The target is signal peptidase I, and the chain used here may be only one domain of it. The binding site consists mostly of loops, with short pieces of strand, and offers a mixture of nonpolar side chains, exposed backbone and a few charges.

Target sequence: MSPNVVVGNALAEGEMRRGWFMGHFLTPADDPRSLSHLEMKWAVHKAGEGRPEWATNTEATTLSILISGRFRIQFPDQEVVLKSEGDYVLWLPGVAHYWCAEIDSTILTIRWPSIPGDSMNLKSKAN

Starting binder, a helical miniprotein of 80 residues: SNSFGRLKRMLLSMLKNPDKRRQLIQLFEIIAKNYDDPEIKSLAEELIRMIRSGGGFDYDEMKAILKRLVKAMQEDDDDQ

Folding the sequences together gives this model.
Amino acid sequence: MSPNVVVGNALAEGEMRRGWFMGHFLTPADDPRSLSHLEMKWAVHKAGEGRPEWATNTEATTLSILISGRFRIQFPDQEVVLKSEGDYVLWLPGVAHYWCAEIDSTILTIRWPSIPGDSMNLKSKAN
Amino acid sequence: SNSFGRLKRMLLSMLKNPDKRRQLIQLFEIIAKNYDDPEIKSLAEELIRMIRSGGGFDYDEMKAILKRLVKAMQEDDDDQ
């Protein structure tokens, strides 16, 4: 039943999963987009939207590429601003980070491998 | 949770690698600052001191403290 060729739209398909349109979380498991090797997110952020909490990945490497806008990613020792189409940043597992969209921005993010619970906030959870 | 098992494995791997020393200190500083639990803060601070000492720390002792830290973080998460 699963097709050998899949044609779609990342924005529409990711809508229900905060932009995530490929990865381990897709069902059924025989869908070509249901992957353990990588996961992909097409993220549309309004100006000022951010993830203000430090986070890290326990196993995955992350690549974020600017499609449009101006997007800030903060690391402990440096700040990276993606400001031209195609600008990217890659970080390894264990690197603490957080981010903010400075203007309306669209970001393609790829993480590998795709593992449940890989991304962790580095603070106490609120009640 | 499998997430905290992976976190422990990652941190233990970094502990064995001298090139990851700065990154480990940064992680433990963030943990110490952003967790409210005094045990989590104290364990993270102790690990920082041991890593910065350079010599004379016992890897078995550091591994034990690191395992206690991850367990405390997991318990903090489970209480939410």
């Amino acid at each position: 039943m699963s097709p050998n060729v899949v044609v779609g739209n990342a924005l529409a398909e990711g809508e229900m999963r905060r932009g995530w349109f490929m990865g381990h979380f897709l069902t059924p498991a025989d869908d070509p987009r249901s992957l353990s090797h990588l996961e992909m997110k097409w993220a549309v952020h309004k100006a000022g939207e951010g993830r203000p909490e430090w986070a890290t990945n326990t196993e995955a490497t992350t690549l974020s590429i600017l499609i449009s806008g101006r997007f800030r990613i903060q690391f402990p020792d440096q700040e990276v601003v993606l400001k031209s189409e195609g600008d990217y940043v890659l970080w390894l597992p264990g690197v603490a980070h957080y981010w903010c969209a400075e203007i309306d921005s669209t970001i393609l993010t790829i993480r590998w491998p795709s593992i449940p619970g890989d991304s962790m906030n580095l603070k106490s959870k609120a009640n | 949770s499998n997430s905290f098992g992976r976190l422990k494995r990652m941190l233990l791997s970094m502990l064995k690698n001298p090139d990851k020393r700065r990154q480990l200190i940064q992680l433990f500083e963030i943990i110490a600052k952003n967790y409210d639990d005094p045990e989590i803060k104290s364990l993270a601070e102790e690990l920082i001191r041991m890593i910065r000492s350079g010599g004379g720390f016992d890897y078995d002792e550091m591994k034990a403290i690191l395992k206690r830290l991850v367990k405390a973080m997991q318990e903090d998460d489970d209480d939410q």

The binder's first helix lies against the target's Thr58, Gly117 and Met120, and its second runs past the target's Gly94, Pro76, Trp54 and Leu122. The following loop and the binder's C-terminal end meet the target between Leu122 and Lys125. All structures and outcomes here are computed, and none has been confirmed by experiment. Each step is compared with the template, the best design up to that point, which at first is the starting binder.

## Step 1: Position 30

Ile30Val removes one carbon from a helix 2 side chain that rests on the target's Trp54 and Leu122. The binder is predicted to be on par with the template, which stays unchanged. Valine keeps both partners and adds the target's Ala96, suggesting that a smaller branched residue fills this nonpolar patch adequately.

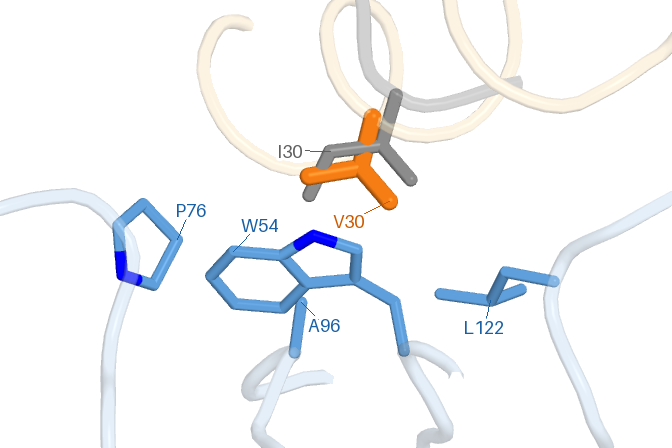
Ile30Val beside target Trp54, Pro76, Ala96 and Leu122, with the old side chain gray, the new one orange and the target's residues blue. Only one of the repeated predictions is pictured each time, with dashes for its possible hydrogen bonds; the text counts only contacts that most of the models share.

## Step 2: Positions 6, 22, 76 and 77

Arg6Trp/Arg22Ala/Asp76Ser/Asp77Ser removes four charges. Binder Arg6 hydrogen-bonds to the target's Thr58 and the backbone of Pro116 and Gly117, and binder Arg22 pairs with target Asp77. The binder's own Asp76 and Asp77 meet target Ser124 and Lys125, the latter through a salt bridge.

The set is computed to be strongly affinity-reducing and is discarded. No reliable complex emerges. Losing so many polar links is a plausible cause, but no one swap can be blamed.

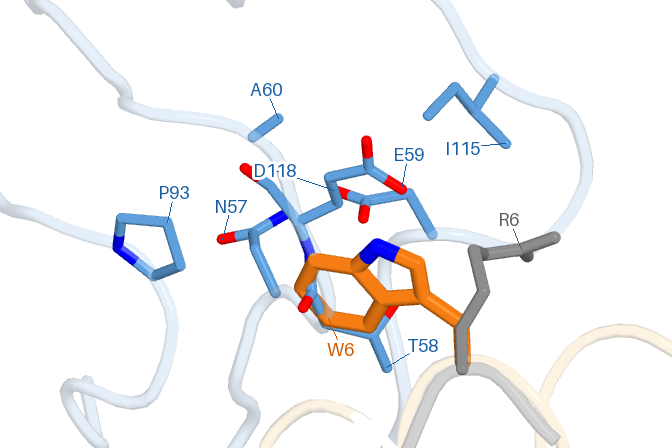
Arg6Trp, laid onto the template's pose, near target Thr58, Glu59 and Ile115.

## Step 3: Position 30

Ile30Met places a longer, unbranched side chain where isoleucine touches the target's Trp54 and Leu122. Against the target, this form is predicted to perform far worse than the template, and its binding position becomes uncertain. Since valine is tolerated, the patch probably needs a compact, branched shape as well as nonpolar character.

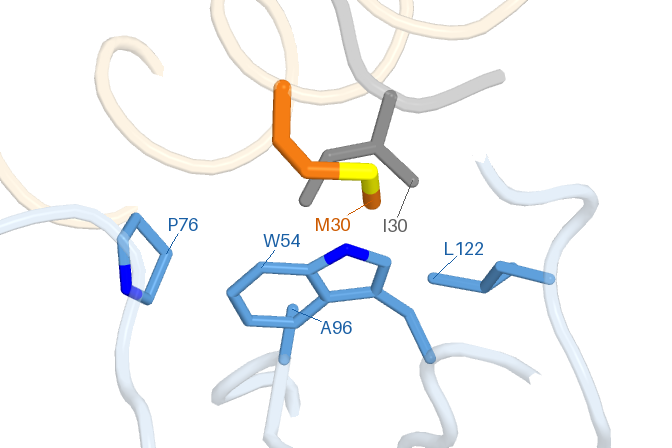
Ile30Met with target Trp54, Pro76, Ala96 and Leu122.

## Step 4: Positions 10, 22, 27 and 76

In Met10Glu/Arg22Leu/Leu27Met/Asp76Asn, the outgoing Met10 lies on the target's Thr58, Pro93 and Gly94. Binder Arg22 pairs with target Asp77, Leu27 covers target Gly94, and Asp76 touches target Ser124.

Predicted binding is much looser than the template's, with no dependable arrangement of the two chains. A carboxylate at position 10 could be costly to bury against an uncharged surface, though the other swaps may contribute.

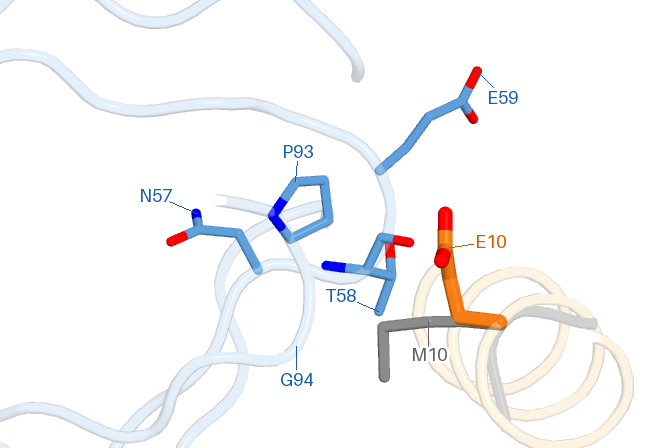
Met10Glu, superposed on the template's pose, near target Thr58, Glu59, Pro93 and Gly94.

## Step 5: Position 34

Asn34Leu replaces an amide at the end of helix 2 that leans on the target's Lys123. The prediction classes it as strongly affinity-reducing. Leucine contacts target Trp54 instead, and binder Arg6 loses its hydrogen bond to target Thr58. The new nonpolar contact may pull the helix out of its favored position, so an added hydrophobic group need not be a gain.

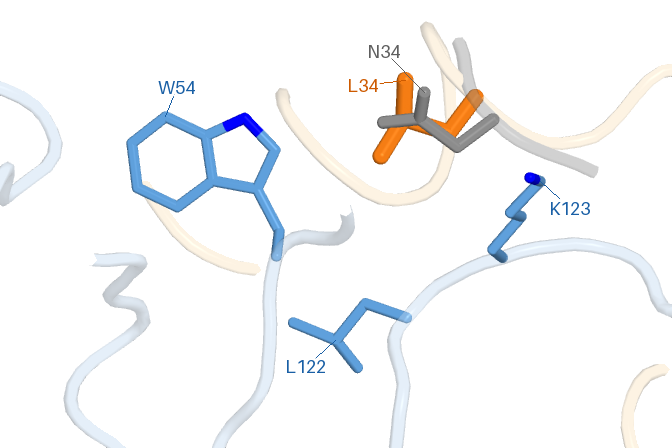
Asn34Leu among target Trp54, Leu122 and Lys123.

## Step 6: Positions 6, 7, 27 and 76

Arg6Gln/Leu7Ile/Leu27Lys/Asp76Asn alters Arg6, which bonds to the target's Thr58 and Pro116–Gly117 backbone, and Leu7, which sits on target Thr58 and Met120. Binder Leu27 and Asp76 touch target Gly94 and Ser124 respectively.

This form is expected to perform far below the template, and it cannot be placed on the target with confidence. A charge in place of Leu27 is one suspect, but these swaps are not separated.

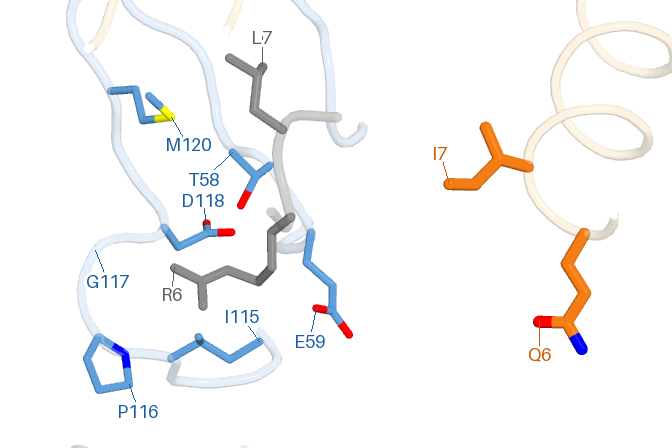
Arg6Gln/Leu7Ile, laid onto the template's pose, near target Thr58, Pro116, Gly117 and Met120.

## Step 7: Positions 6, 22, 26 and 79

Arg6Glu/Arg22Lys/Gln26Met/Asp79Glu reverses the charge of the residue bonded to the target's Thr58 and Pro116–Gly117 backbone. Binder Arg22 and Gln26 both engage target Asp77, Gln26 also touches target Pro76, and binder Asp79 has no lasting partner.

The binder is modelled as much looser than the template. Glu6 loses the hydrogen bonds and sits close to the target's like-charged Glu59. Lys22 makes no salt bridge, Met26 merely rests on target Pro76 and Asp77, and Glu79 stays free. Repulsion and lost polar bonds probably outweigh a new salt bridge between binder Asp76 and target Lys123.

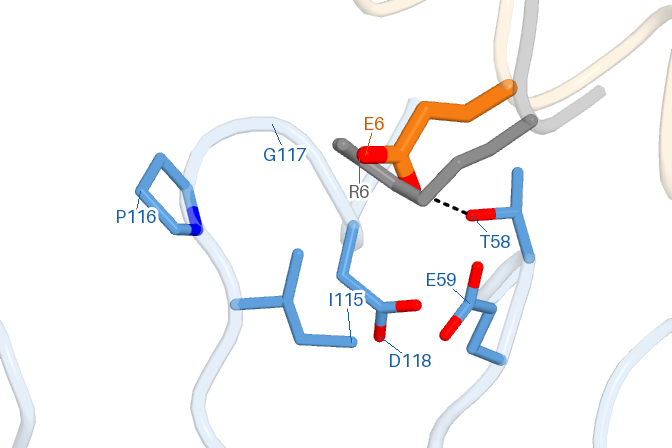
Arg6Glu near target Thr58, Glu59, Pro116 and Gly117.

## Step 8: Positions 3, 6, 35 and 79

In Ser3His/Arg6His/Tyr35Glu/Asp79Tyr, the original Ser3 and Arg6 both bond to the backbone of target Gly117. The binder's loop residue Tyr35 lies along target Leu122, Lys123 and Ser124, while Asp79 is unengaged.

The computed effect is strongly affinity-reducing. Both histidines find hydrogen bonds, His3 to the backbone of target Gly117 and Ser119, and His6 to target Glu59 and the Pro116 backbone. Tyr79 finds no partner, Glu35 only grazes target Ser124, and binder Asp36 loses its backbone bond to that serine. The weakened loop is a likely contributor, though it is not tested alone.

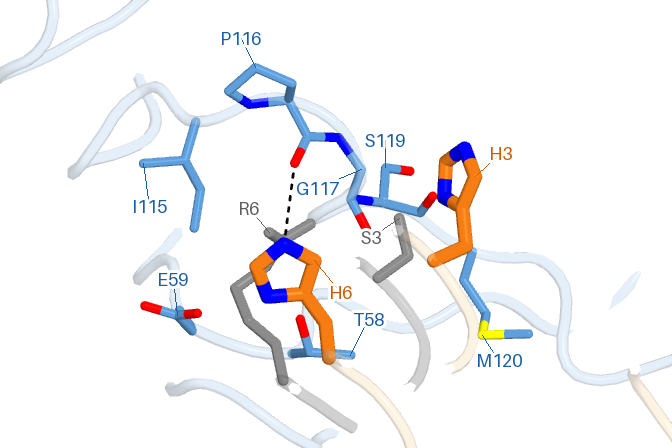
Ser3His/Arg6His near target Thr58, Glu59, Pro116, Gly117 and Ser119.

## Step 9: Position 79

Asp79Gln neutralizes a helix 4 residue that has no persistent contact with the target. This form is predicted to perform on a par with the template and is not adopted. Glutamine also stays clear of the target, which presumably explains why the lost charge matters little.

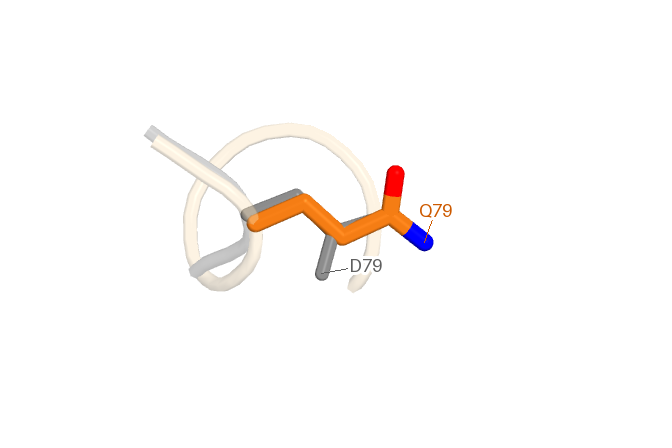
Asp79Gln, with no target residue close enough to be drawn.

## Step 10: Position 31

Ile31Val shortens a helix 2 residue that only brushes the target's Leu122. Binding is predicted to be looser than the template's. Valine brushes the same leucine, while binder Arg6 loses its bond to target Thr58 and Asn34 gains one to the target's Leu122 backbone. These contacts do not clearly explain the decline; isoleucine may help support the binder's own fold.

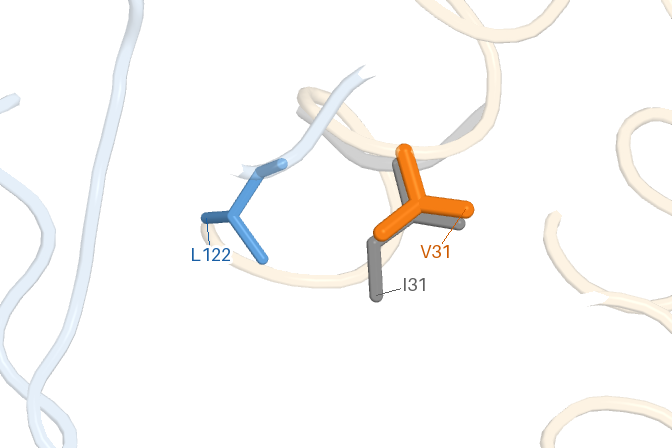
Ile31Val beside target Leu122.

## Step 11: Position 6

Arg6Asn puts a short, neutral amide in place of the arginine that touches the target's Ile115 and bonds to its Thr58 and Pro116–Gly117 backbone. The swap is computed to be affinity-neutral, and the template stands. Asparagine still touches target Thr58 and keeps both backbone bonds, although binder Ser3 and Asp36 lose their hydrogen bonds. A positive charge thus seems dispensable here, provided the side chain can reach the target's backbone.

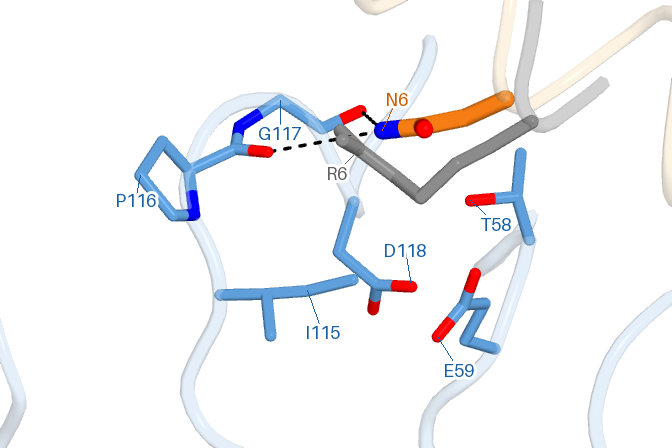
Arg6Asn with target Thr58, Ile115, Pro116 and Gly117.

## Step 12: Positions 3, 7, 10 and 23

Ser3Phe/Leu7Phe/Met10Gln/Gln23Ser changes much of the face of helix 1. Ser3 bonds to target Gly117, Leu7 covers target Thr58 and Met120, and Met10 covers target Thr58, Pro93 and Gly94. On helix 2, Gln23 bonds to the backbone of those last two residues.

The variant is expected to perform far worse than the template, and no trustworthy binding mode appears. Added bulk and a polar residue at position 10 may both interfere, but their shares are unknown.

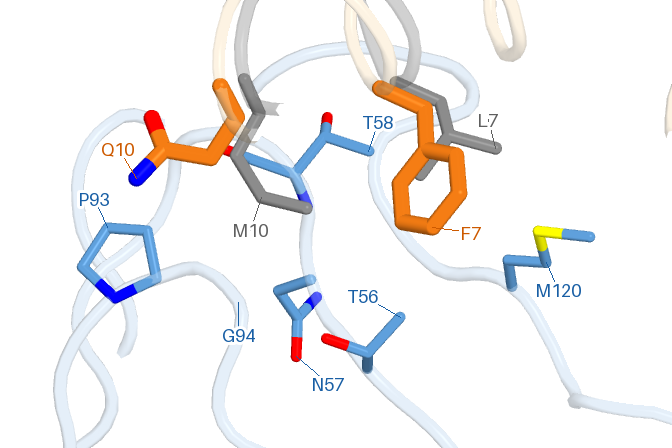
Leu7Phe/Met10Gln near target Thr58, Pro93, Gly94 and Met120.

## Step 13: Position 7

Leu7Lys introduces a charge where leucine lies against the target's Thr58 and Met120. The binder is predicted to be far looser than the template and has no well-defined position on the target. Lysine would probably have to shed water without gaining an acidic partner, which argues for a nonpolar residue here.

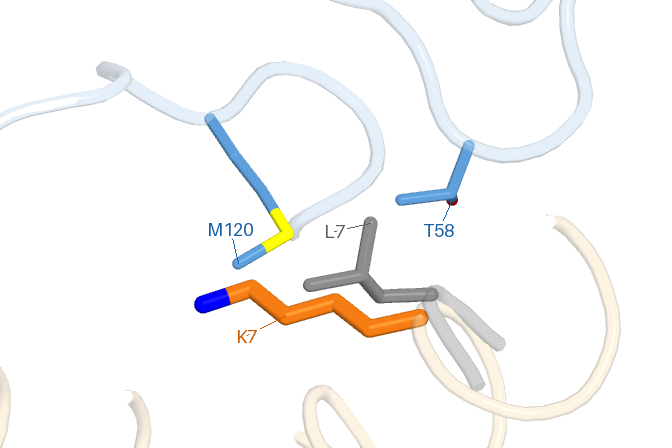
Leu7Lys, superposed on the template's pose, beside target Thr58 and Met120.

## Step 14: Position 3

Ser3Leu replaces the small polar residue that bonds to the backbone of target Gly117. It is classed as strongly affinity-reducing in the prediction. Leucine barely reaches target Met120, binder Phe4 loses its contact with that methionine, and Arg6 lets go of target Ile115 and Pro116. Leucine appears to unsettle the start of helix 1, so the cost may come more from its neighbors than from the serine's lost bond.

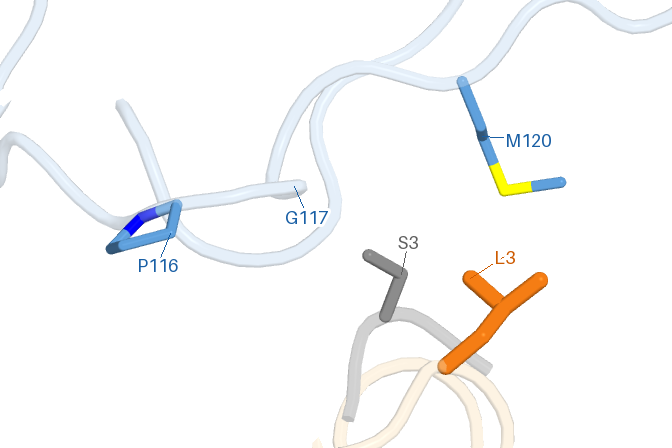
Ser3Leu near target Pro116, Gly117 and Met120.

## Step 15: Positions 3, 7, 35 and 76

Ser3Lys/Leu7Phe/Tyr35Ile/Asp76His affects both ends of the interface. Ser3 bonds to target Gly117 and Leu7 touches target Thr58 and Met120, while Tyr35 spans target Leu122 to Ser124 and Asp76 meets that serine.

This form is modelled as performing about as well as the template and is not carried forward. Lys3 lies on target Met120, and Phe7 keeps leucine's partners while adding target Leu122. Ile35 retains target Leu122 and Lys123, whereas His76 hardly touches target Ser124. Gains may be offsetting losses, but in this company neither Ser3 nor the ring of Tyr35 is indispensable.

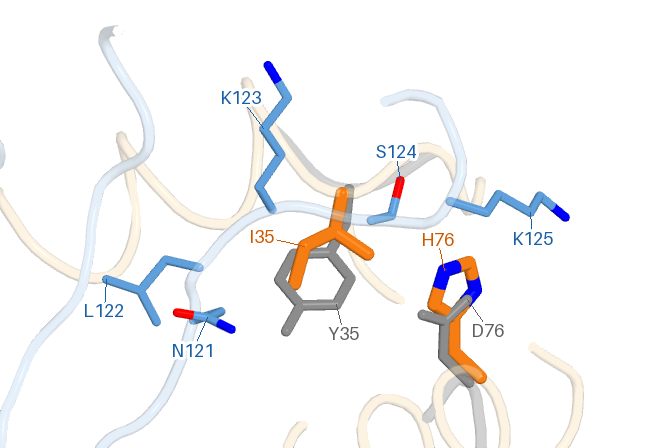
Tyr35Ile/Asp76His along target Leu122, Lys123, Ser124 and Lys125.

## Step 16: Position 20

Lys20Arg keeps the positive charge of a helix 2 residue that makes no sustained contact with the target. The binder is predicted to be tighter than the template and becomes the new template.

Arginine lies against target Leu92 and hydrogen-bonds to the backbone of target Pro93. Binder Met14 now reaches target Gly94, Leu27 reaches target Thr56, and Asn34 bonds to the target's Leu122 backbone. In exchange, binder Gln23 gives up its bonds to target Pro93 and Gly94, and Asp36 its bond to target Ser124. The broad, flat guanidinium group probably suits this loop because it can both cover a surface and donate hydrogen bonds.

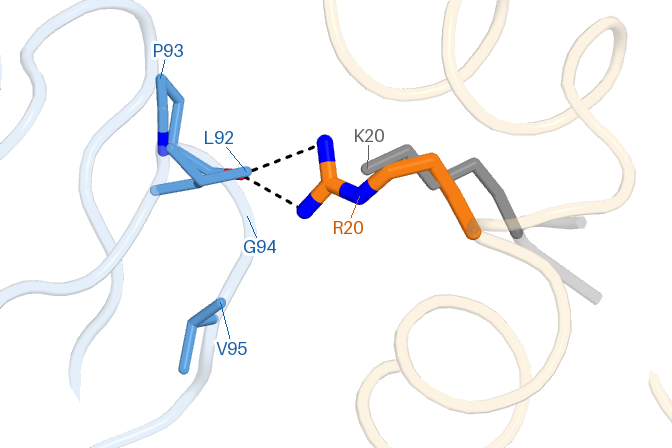
Lys20Arg beside target Leu92, Pro93, Gly94 and Val95.

## Step 17: Positions 7, 27, 31 and 80

Leu7Ala/Leu27Ile/Ile31Phe/Gln80Asn is made on the Arg20 template. Here Leu7 contacts target Thr58 and Met120, Leu27 contacts target Thr56 and Gly94, and Ile31 skims target Leu122. The binder's terminal Gln80 touches target Lys125 and bonds to its backbone.

The set is computed to be strongly affinity-reducing, leaving no credible complex, and is dropped. Reshaping three nonpolar residues at once may spoil the fit of the helices to the target or to each other.

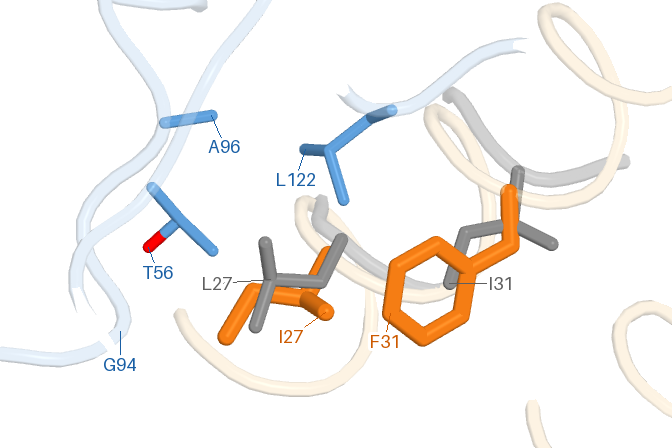
Leu27Ile/Ile31Phe, laid onto the template's pose, near target Thr56, Gly94, Ala96 and Leu122.

## Step 18: Positions 23, 26, 30 and 43

Gln23Thr/Gln26Gly/Ile30Val/Leu43Asn shrinks three side chains on helix 2 and changes one on helix 3. Gln23 now only grazes target Gly94 and Val95, Gln26 touches target Pro76 and bonds to target Asp77, and Ile30 rests on target Trp54 and Leu122. Binder Leu43 has no regular contact with the target.

Against the target, this form is predicted to perform better than the template, and all four swaps are kept. Thr23 settles on target Val95, Val30 adds target Ala96, and Leu27 shifts from target Gly94 to Leu122. Gly26 scarcely touches target Pro76, and Asn43 remains unengaged. Smaller side chains may let helix 2 seat more snugly, offsetting the hydrogen bonds lost from positions 26, 34 and 35. No single swap can be credited, and Ile30Val alone was predicted to be neutral on the earlier template.

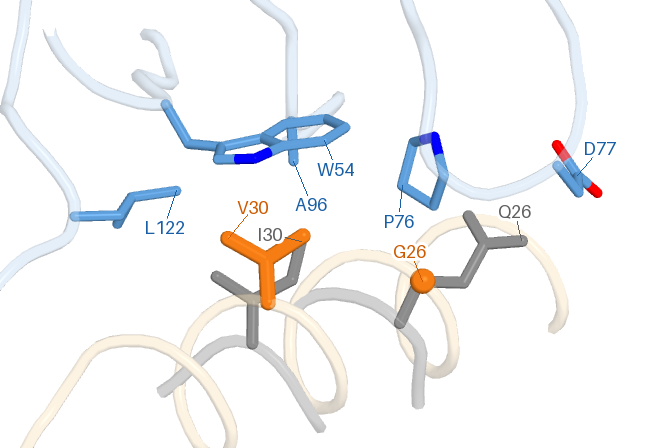
Gln26Gly/Ile30Val with target Trp54, Pro76, Asp77, Ala96 and Leu122.

## The resulting design

The best design carries Lys20Arg/Gln23Thr/Gln26Gly/Ile30Val/Leu43Asn. It is predicted to bind far better than the starting binder, and its interface is modelled with confidence.

Final sequence: SNSFGRLKRMLLSMLKNPDRRRTLIGLFEVIAKNYDDPEIKSNAEELIRMIRSGGGFDYDEMKAILKRLVKAMQEDDDDQ

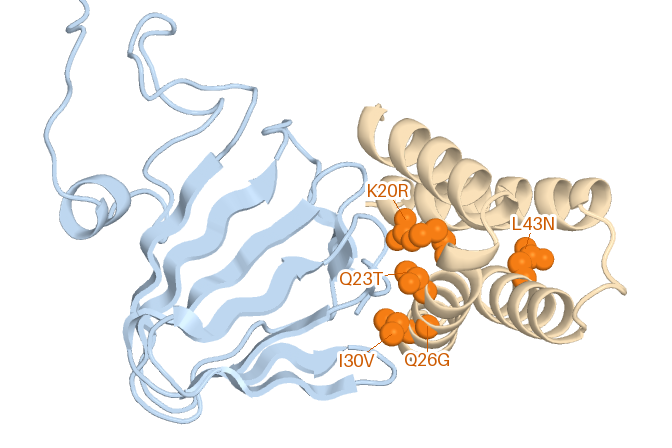
The whole final complex, with the target pale blue, the binder pale orange and the side chains that differ from the start as orange spheres.

On helix 1, the predictions favor nonpolar residues against the target's Met120, Thr58 and Pro93–Gly94 loop, supplied by Phe4, Leu7, Met10 and Met14. Beside them, Ser3 and a hydrogen-bond donor at position 6, arginine or asparagine, engage the target's Pro116–Gly117 backbone. On helix 2, they favor arginine at position 20 for target Leu92 and Pro93, Leu27 for target Thr56 and Leu122, and valine or isoleucine at position 30 for target Trp54. Small residues at 23 and 26 are favored as part of a group. Tyr35 covers the target's Leu122–Ser124 stretch, supported by hydrogen bonds from binder Asn34, Asp36, Asp76 and Asp77 to the target's tail.

The predictions argue against lysine at binder position 7, methionine at 30, leucine at 3 or 34, and valine at 31. Acidic residues at 6, 10 or 35 are also suspect, although they are tried only in combinations. Overall, the modelled target prefers closely fitted nonpolar side chains, bordered by hydrogen-bond donors that reach its exposed backbone.